Researcher: A glutamate on one strand of the target, an FeS cluster biogenesis domain-containing protein, is surrounded by arginine, tyrosine and leucine side chains from a nanobody.

The target sequence is: MRLKERELITVYLKKHLVTENSDGDETIIYSDKSVELKMNVQNAGGTVNAQIYGMRLPYIKACKYQGLVIKEGENELDGLCVFVESEDRPDYHIQSIQTFSTHLNIMIERL

The starting nanobody is: DVQLQASGGGSVQAGGSLRLSCVASQNISLFPLLGWYRQVPGSQRERVALITGANLLYAGSVEGRFTISRDNAKNSIYLQMNNLKPEDSAVYYCRATHDDAYWGQGTQVTVSS

In silico complex, binder last:
Amino acid sequence: MRLKERELITVYLKKHLVTENSDGDETIIYSDKSVELKMNVQNAGGTVNAQIYGMRLPYIKACKYQGLVIKEGENELDGLCVFVESEDRPDYHIQSIQTFSTHLNIMIERL
Amino acid sequence: DVQLQASGGGSVQAGGSLRLSCVASQNISLFPLLGWYRQVPGSQRERVALITGANLLYAGSVEGRFTISRDNAKNSIYLQMNNLKPEDSAVYYCRATHDDAYWGQGTQVTVSS
Repeated sequence: MRLKERELITVYLKKHLVTENSDGDETIIYSDKSVELKMNVQNAGGTVNAQIYGMRLPYIKACKYQGLVIKEGENELDGLCVFVESEDRPDYHIQSIQTFSTHLNIMIERL
Repeated sequence: DVQLQASGGGSVQAGGSLRLSCVASQNISLFPLLGWYRQVPGSQRERVALITGANLLYAGSVEGRFTISRDNAKNSIYLQMNNLKPEDSAVYYCRATHDDAYWGQGTQVTVSS
């Protein structure tokens, strides 16, 4: 598979970090540093995704990515600024990464 | 709501091993924070191990002896406990957090010297 440039949007990847809130519970925050990436981003659909995500499906986007920055087993739950500016808090996070020979399928969930 | 069912506890001699399991009623692949905590009567509940995406975090007292893992197909979280010590005796609770935190009912681990 080869992604065409006109099918891509710019997104910004931010590493997630674990911290403690005032009650001592672990929470996730995101790094101020970002990495600019290009992705195809589409709404998630179909019966398989509906079975996986259930009532959360309207908050899921299906992405395709060709590059070396994101890797399965490394970037799960990292934040993505998709429809917000690179300086903003991420509006999505990575839910799953599936590796194919030519690209990654990345499912992201709105925060 | 998410229901978590913890199991696998028991009595074992020091140096032994146990594997704890926690089965969720919903798809745990959607949960950013999954973990095991433990509590001894009269003490505060303490974090033992945590999964957050690709990252694994351990309390210093269990690092190298305990391994947290997950099986998304079985909606399960595990804690493999090796080289158990009497000070590991506690009730172990699993936890899953998305927006709210959900706790399992606990499973007792007793390690005799």

Numbering runs sequentially along each chain, with no antibody scheme. How do the two fit together?

Modeller: All structures and outcomes here are computational predictions, and none has been measured. That glutamate is the target's E26. It forms salt bridges with the binder's R47 and R95, hydrogen-bonds to its Y37, and lies against its L33 and L50. Elsewhere, CDR1 reaches the target's helical I52 and Y53, CDR2 meets the target's H16 and V18, and H98 in CDR3 hydrogen-bonds to the target's E109.

Researcher: The first candidate makes the substitutions S29V and P32N in CDR1. S29 only brushes the target's Q95, while P32 rests against the target's L77. What happens?

Modeller: The modelled interface improves, and this becomes the current lead. V29 makes a backbone hydrogen bond to the target's Q95, while the binder's L30 loses its own. N32 just grazes the target's I28, L77 and H93. Removing proline may let the loop settle differently, but neither substitution can be credited alone.

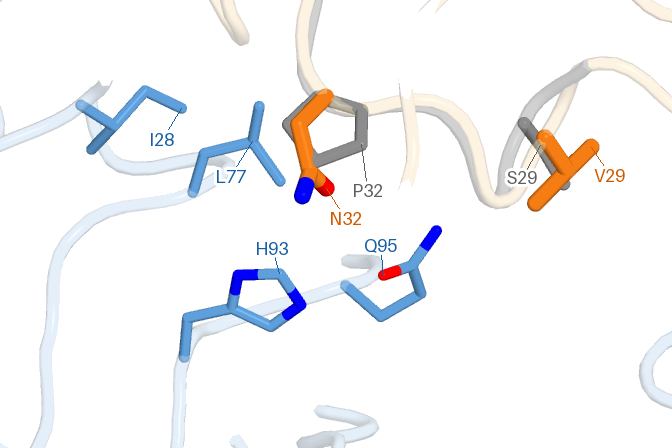
S29V and P32N near target I28, L77, H93 and Q95, with old side chains gray, new ones orange and target residues blue. In every panel, a dashed line is a polar contact in that particular model; the description keeps to bonds found in a majority of the models.

Researcher: What about L30T with T52E? L30 lies against the target's Y53 and R56. The binder's T52, in CDR2, hydrogen-bonds to the target's H16 through backbone and side chain, and touches its V18.

Modeller: That candidate ranks far lower, with no reliable binding arrangement predicted. Threonine may be too short to cover Y53, or glutamate too long and charged for the space beside V18.

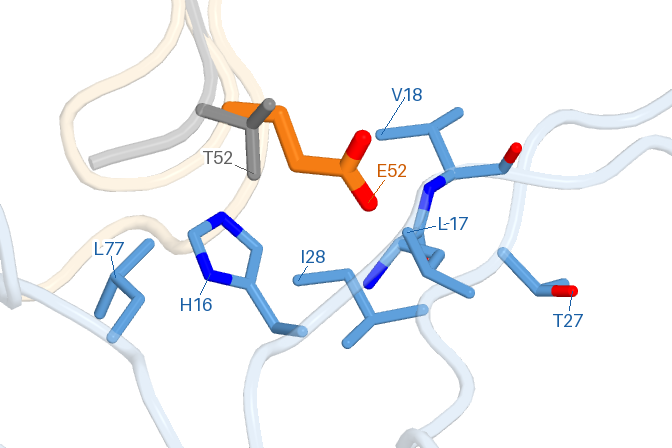
T52E overlaid on the lead's pose, near target H16, V18, I28 and L77.

Researcher: N55 in CDR2 has only a glancing contact with the target's H16. How does N55G fare?

Modeller: The modelled interface deteriorates sharply, and the nanobody's placement becomes uncertain. So faint a contact does not explain this. Asparagine may help shape a turn that glycine leaves too flexible.

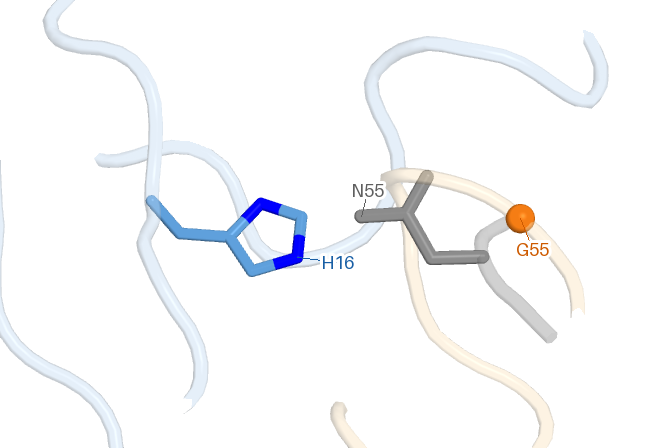
N55G beside target H16.

Researcher: Suppose the binder takes T52W, replacing the threonine that meets the target's H16 and V18.

Modeller: It ranks much lower and finds no convincing fit. The indole ring is probably too bulky for this spot against the strand, and it cannot reproduce the hydroxyl's hydrogen-bond geometry.

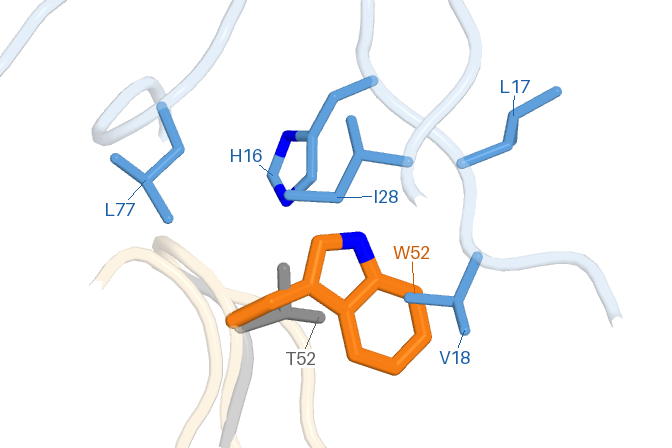
T52W on the lead's pose, with target H16, V18, I28 and L77.

Researcher: Consider L33Q with A54G. L33 in CDR1 sits against the target's E26 and I28, and A54 in CDR2 against the target's G73 and E74.

Modeller: Here the modelled interface deteriorates greatly, leaving no dependable pose. Glutamine puts a polar amide beside an isoleucine, while glycine removes a contacting methyl group and loosens the backbone. Either could be responsible.

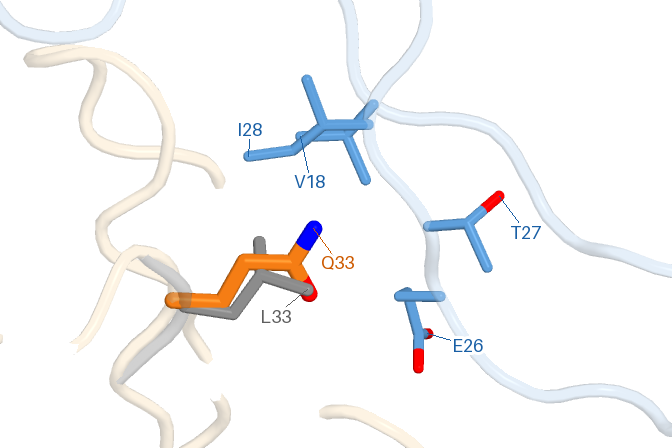
L33Q superimposed on the lead's pose, by target V18, E26 and I28.

Researcher: And T52R, where the binder's threonine hydrogen-bonds to the target's H16 and leans on V18?

Modeller: The candidate ranks far lower, without a credible docking. Arginine might seem to suit a site with acidic residues, but this position faces histidine and valine. As with glutamate and tryptophan, size is a plausible problem.

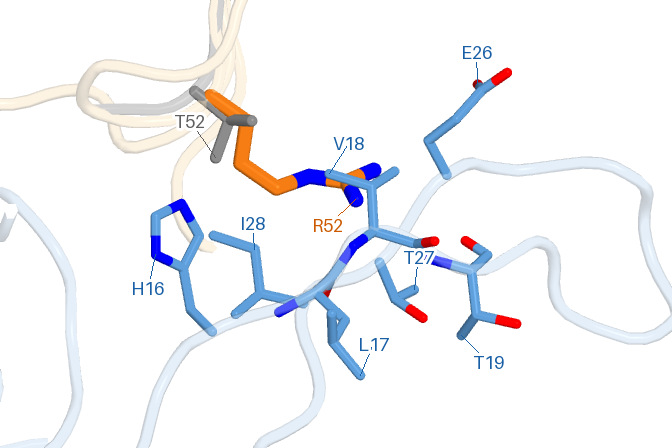
T52R placed on the lead's pose, among target H16, V18, E26 and I28.

Researcher: A54 nestles against the target's loop at G73 and E74. What does A54L do?

Modeller: The modelled interface deteriorates severely, and no clear binding mode emerges. A target glycine allows close approach to the backbone, so a methyl group may already fill the available room.

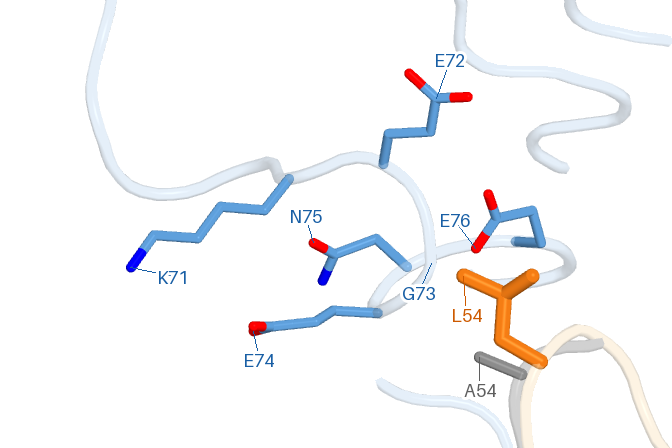
A54L overlaid on the lead's pose, beside target G73, E74 and E76.

Researcher: Take L50N and L57I, both in CDR2. L50 contacts the target's E26, and L57 its V18.

Modeller: Together they rank much lower, with the complex poorly defined. Asparagine gives up a hydrophobic surface, whereas isoleucine mainly moves a branch point. Chemistry makes L50N the likelier cause, though this pair cannot settle it.

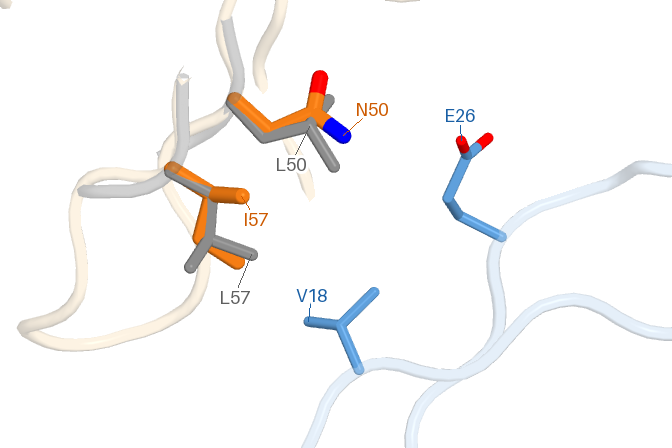
L50N and L57I on the lead's pose, with target V18 and E26.

Researcher: What if V29F accompanies L57I? V29 has its backbone hydrogen bond to the target's Q95, and L57 rests on the target's V18.

Modeller: This candidate ranks higher, so both substitutions pass into the current lead. F29 keeps the hydrogen bond and adds packing against the target's I52, Y53 and S96, while I57 still touches V18. An aromatic ring suits that partly hydrophobic patch and may explain the gain, although it is not tested alone. Isoleucine's acceptability here also strengthens the suspicion against L50N.

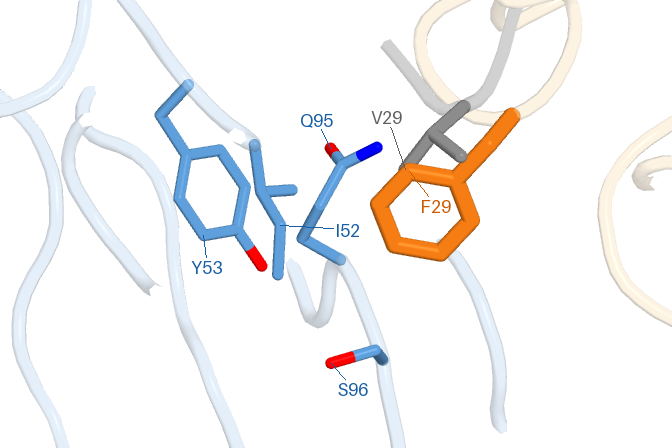
V29F with target I52, Y53, Q95 and S96.

Researcher: How about L50E, replacing the leucine that lies against the target's E26?

Modeller: The modelled interface deteriorates drastically, and no trustworthy pose remains. A carboxylate beside E26 would be expected to repel it. Since neutral asparagine also appears in a much poorer candidate, losing hydrophobic bulk may matter too.

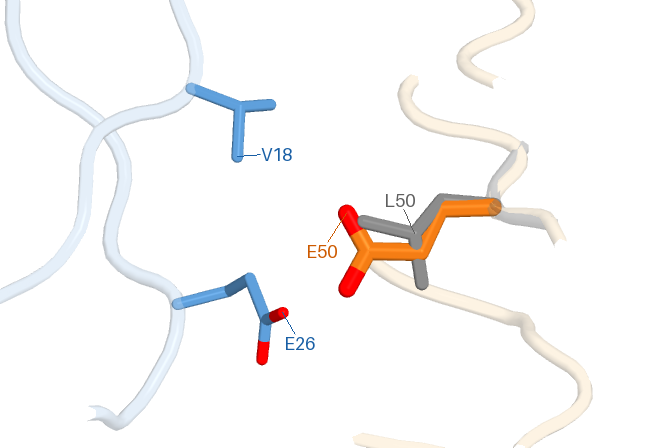
L50E superimposed on the lead's pose, near target V18 and E26.

Researcher: In the current lead, L30 leans on the target's Y53. What follows from L30S?

Modeller: It ranks far lower, with no settled orientation on the target. Serine probably cannot cover the tyrosine ring as leucine does. That reading also fits the earlier candidate with a short, polar threonine here.

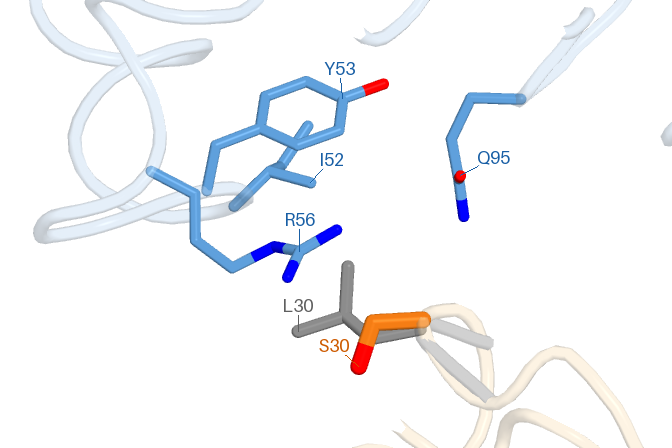
L30S on the lead's pose, facing target I52, Y53, R56 and Q95.

Researcher: T97 in CDR3 has no consistent contact with the target. What about T97Q?

Modeller: The modelled interface improves, and Q97 joins the current lead. It only skims the target's E26. The binder's L50 now meets the target's V18 as I57 loses that contact, and the binder's R95 gives up its salt bridge to E26. These shifts do not clearly explain the gain, which may come from an indirect adjustment of the loops.

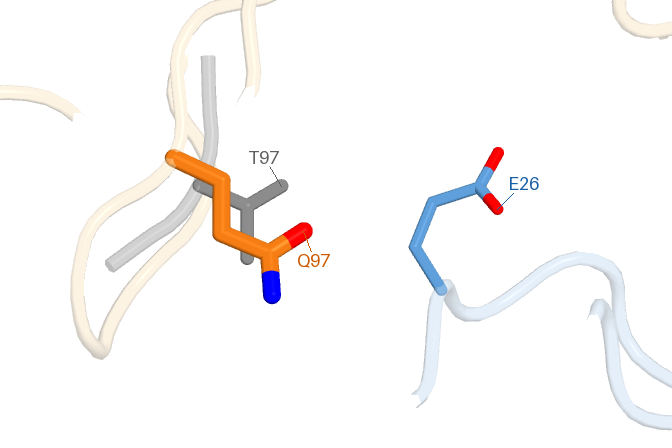
T97Q near target E26.

Researcher: Now take F29Y with L33H. F29 contacts the target's S96 and makes a backbone hydrogen bond to its Q95. L33 sits against the target's E26 and I28.

Modeller: The pair ranks much lower, and the predicted placement is unreliable. Tyrosine's hydroxyl may be hard to accommodate, or histidine may match I28 poorly. Both candidates with a polar residue at binder position 33 do badly, but each carries another substitution.

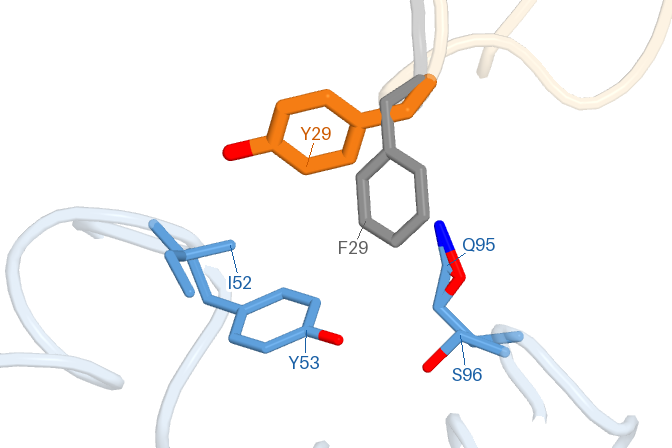
F29Y overlaid on the lead's pose, near target I52, Y53, Q95 and S96.

Researcher: What of T52I with G53P in CDR2? T52 has its hydrogen bonds to the target's H16 and its contact with V18, while G53 lightly touches the target's E76 and L77.

Modeller: A steep deterioration of the modelled interface follows, with no convincing arrangement. Isoleucine keeps threonine's branching but lacks its hydroxyl, and proline restricts a backbone that glycine leaves free. Either might disrupt the approach to H16.

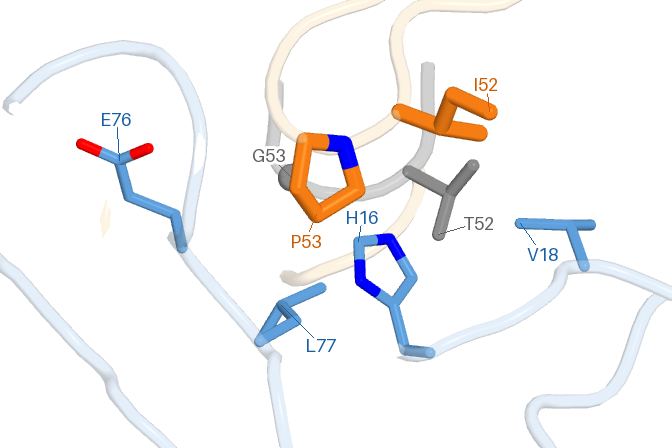
T52I and G53P with target H16, V18, E76 and L77.

Researcher: N55 still just grazes the target's H16. How does N55G do in the current lead?

Modeller: Again it ranks far lower and yields no dependable pose. The same result in two backgrounds suggests that asparagine has a structural role that its target contact does not reveal.

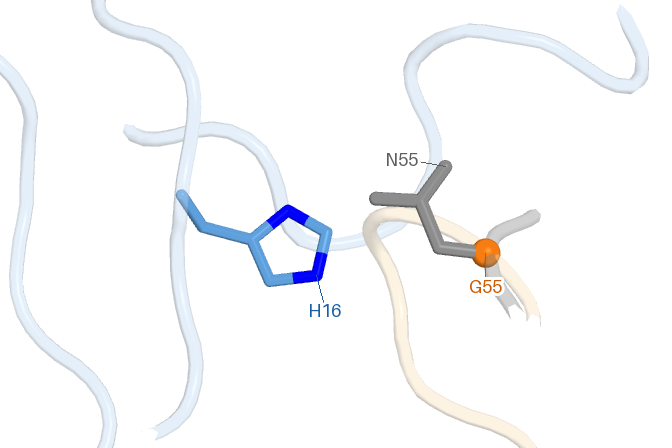
N55G placed on the lead's pose, beside target H16.

Researcher: And N55I with R95Q? N55 is at the edge of the target's H16, and the binder's R95, in CDR3, now only brushes the target's D25 and E26.

Modeller: The modelled interface deteriorates greatly, leaving the binding mode unresolved. Isoleucine may fit the turn poorly, while glutamine removes a positive charge near acidic residues. The light contacts alone explain little, and the effects cannot be separated.

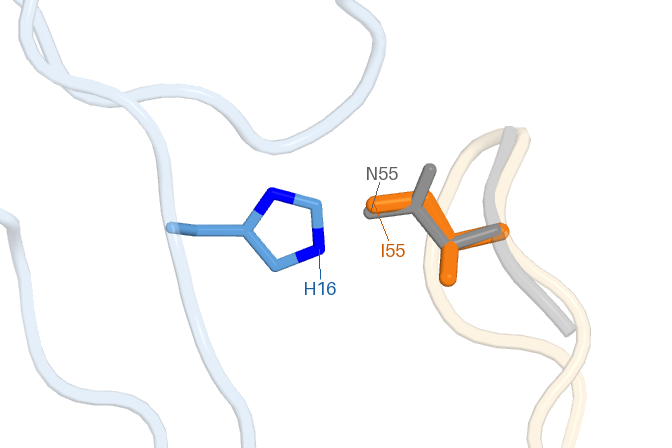
N55I on the lead's pose, next to target H16.

Researcher: What about T52S with A54L? The binder's threonine engages the target's H16 and V18, and its alanine meets the target's G73 and E74.

Modeller: This candidate ranks much lower, although a pose is predicted. S52 retains a hydrogen bond to H16 but loses the backbone bond and the V18 contact. L54 touches G73 but not E74. Threonine's methyl group may help seat the loop, yet A54L does badly by itself in an earlier lead, so serine's share is unclear.

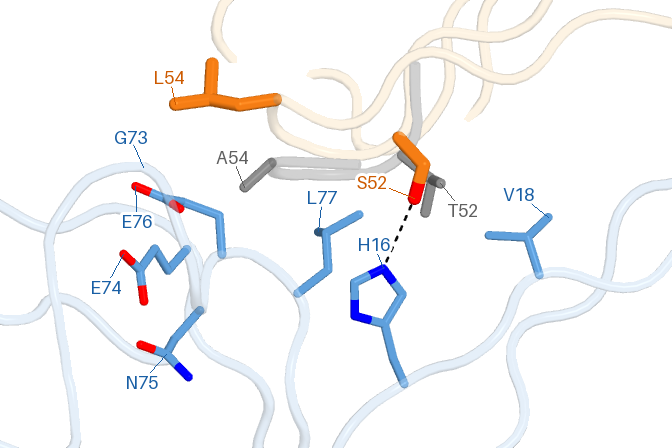
T52S and A54L with target H16, V18, G73 and E74.

Researcher: Which design comes out best overall?

Modeller: The one carrying S29F, P32N, L57I and T97Q. It ranks far higher than the start, and its predicted interface is moderately confident.

Its sequence is: DVQLQASGGGSVQAGGSLRLSCVASQNIFLFNLLGWYRQVPGSQRERVALITGANLIYAGSVEGRFTISRDNAKNSIYLQMNNLKPEDSAVYYCRAQHDDAYWGQGTQVTVSS

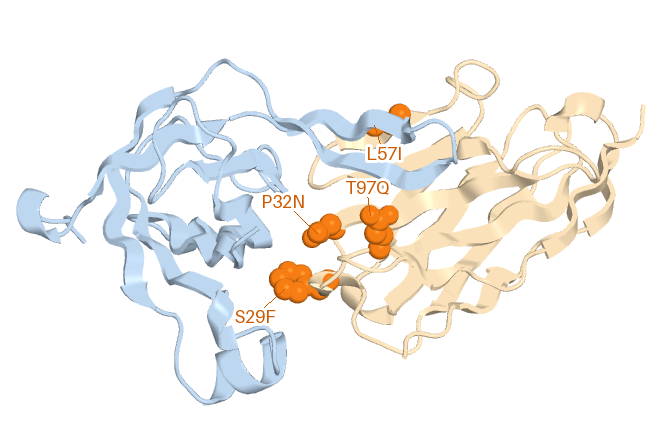
The whole final complex, with the target pale blue, the binder pale orange and side chains that differ from the start as orange spheres.

Researcher: What does this target want from a binder?

Modeller: The predictions favor a compact CDR2, with threonine at binder position 52 to hydrogen-bond to the target's H16 and touch V18, and alanine at 54 against the target's G73 and E74. They favor keeping N55, for reasons the contacts leave open.

Hydrophobic side chains are preferred around that loop and in CDR1: L50 on the target's V18, L30 on its Y53 and R56, and, less certainly, L33 on its E26 and I28 and F29 by its Q95 and S96. The best model also has N32 against the target's L77, and Q97 helps with little direct contact.

The binder's Y37 and R47 supply a hydrogen bond and a salt bridge to the target's E26, and its H98 hydrogen-bonds to the target's R56 and E109, though no candidate tests these positions. The predictions argue against bulky or charged residues at binder position 52, leucine at 54, glycine at 55, small polar residues at 30, and a negative charge at 50, close to the target's E26.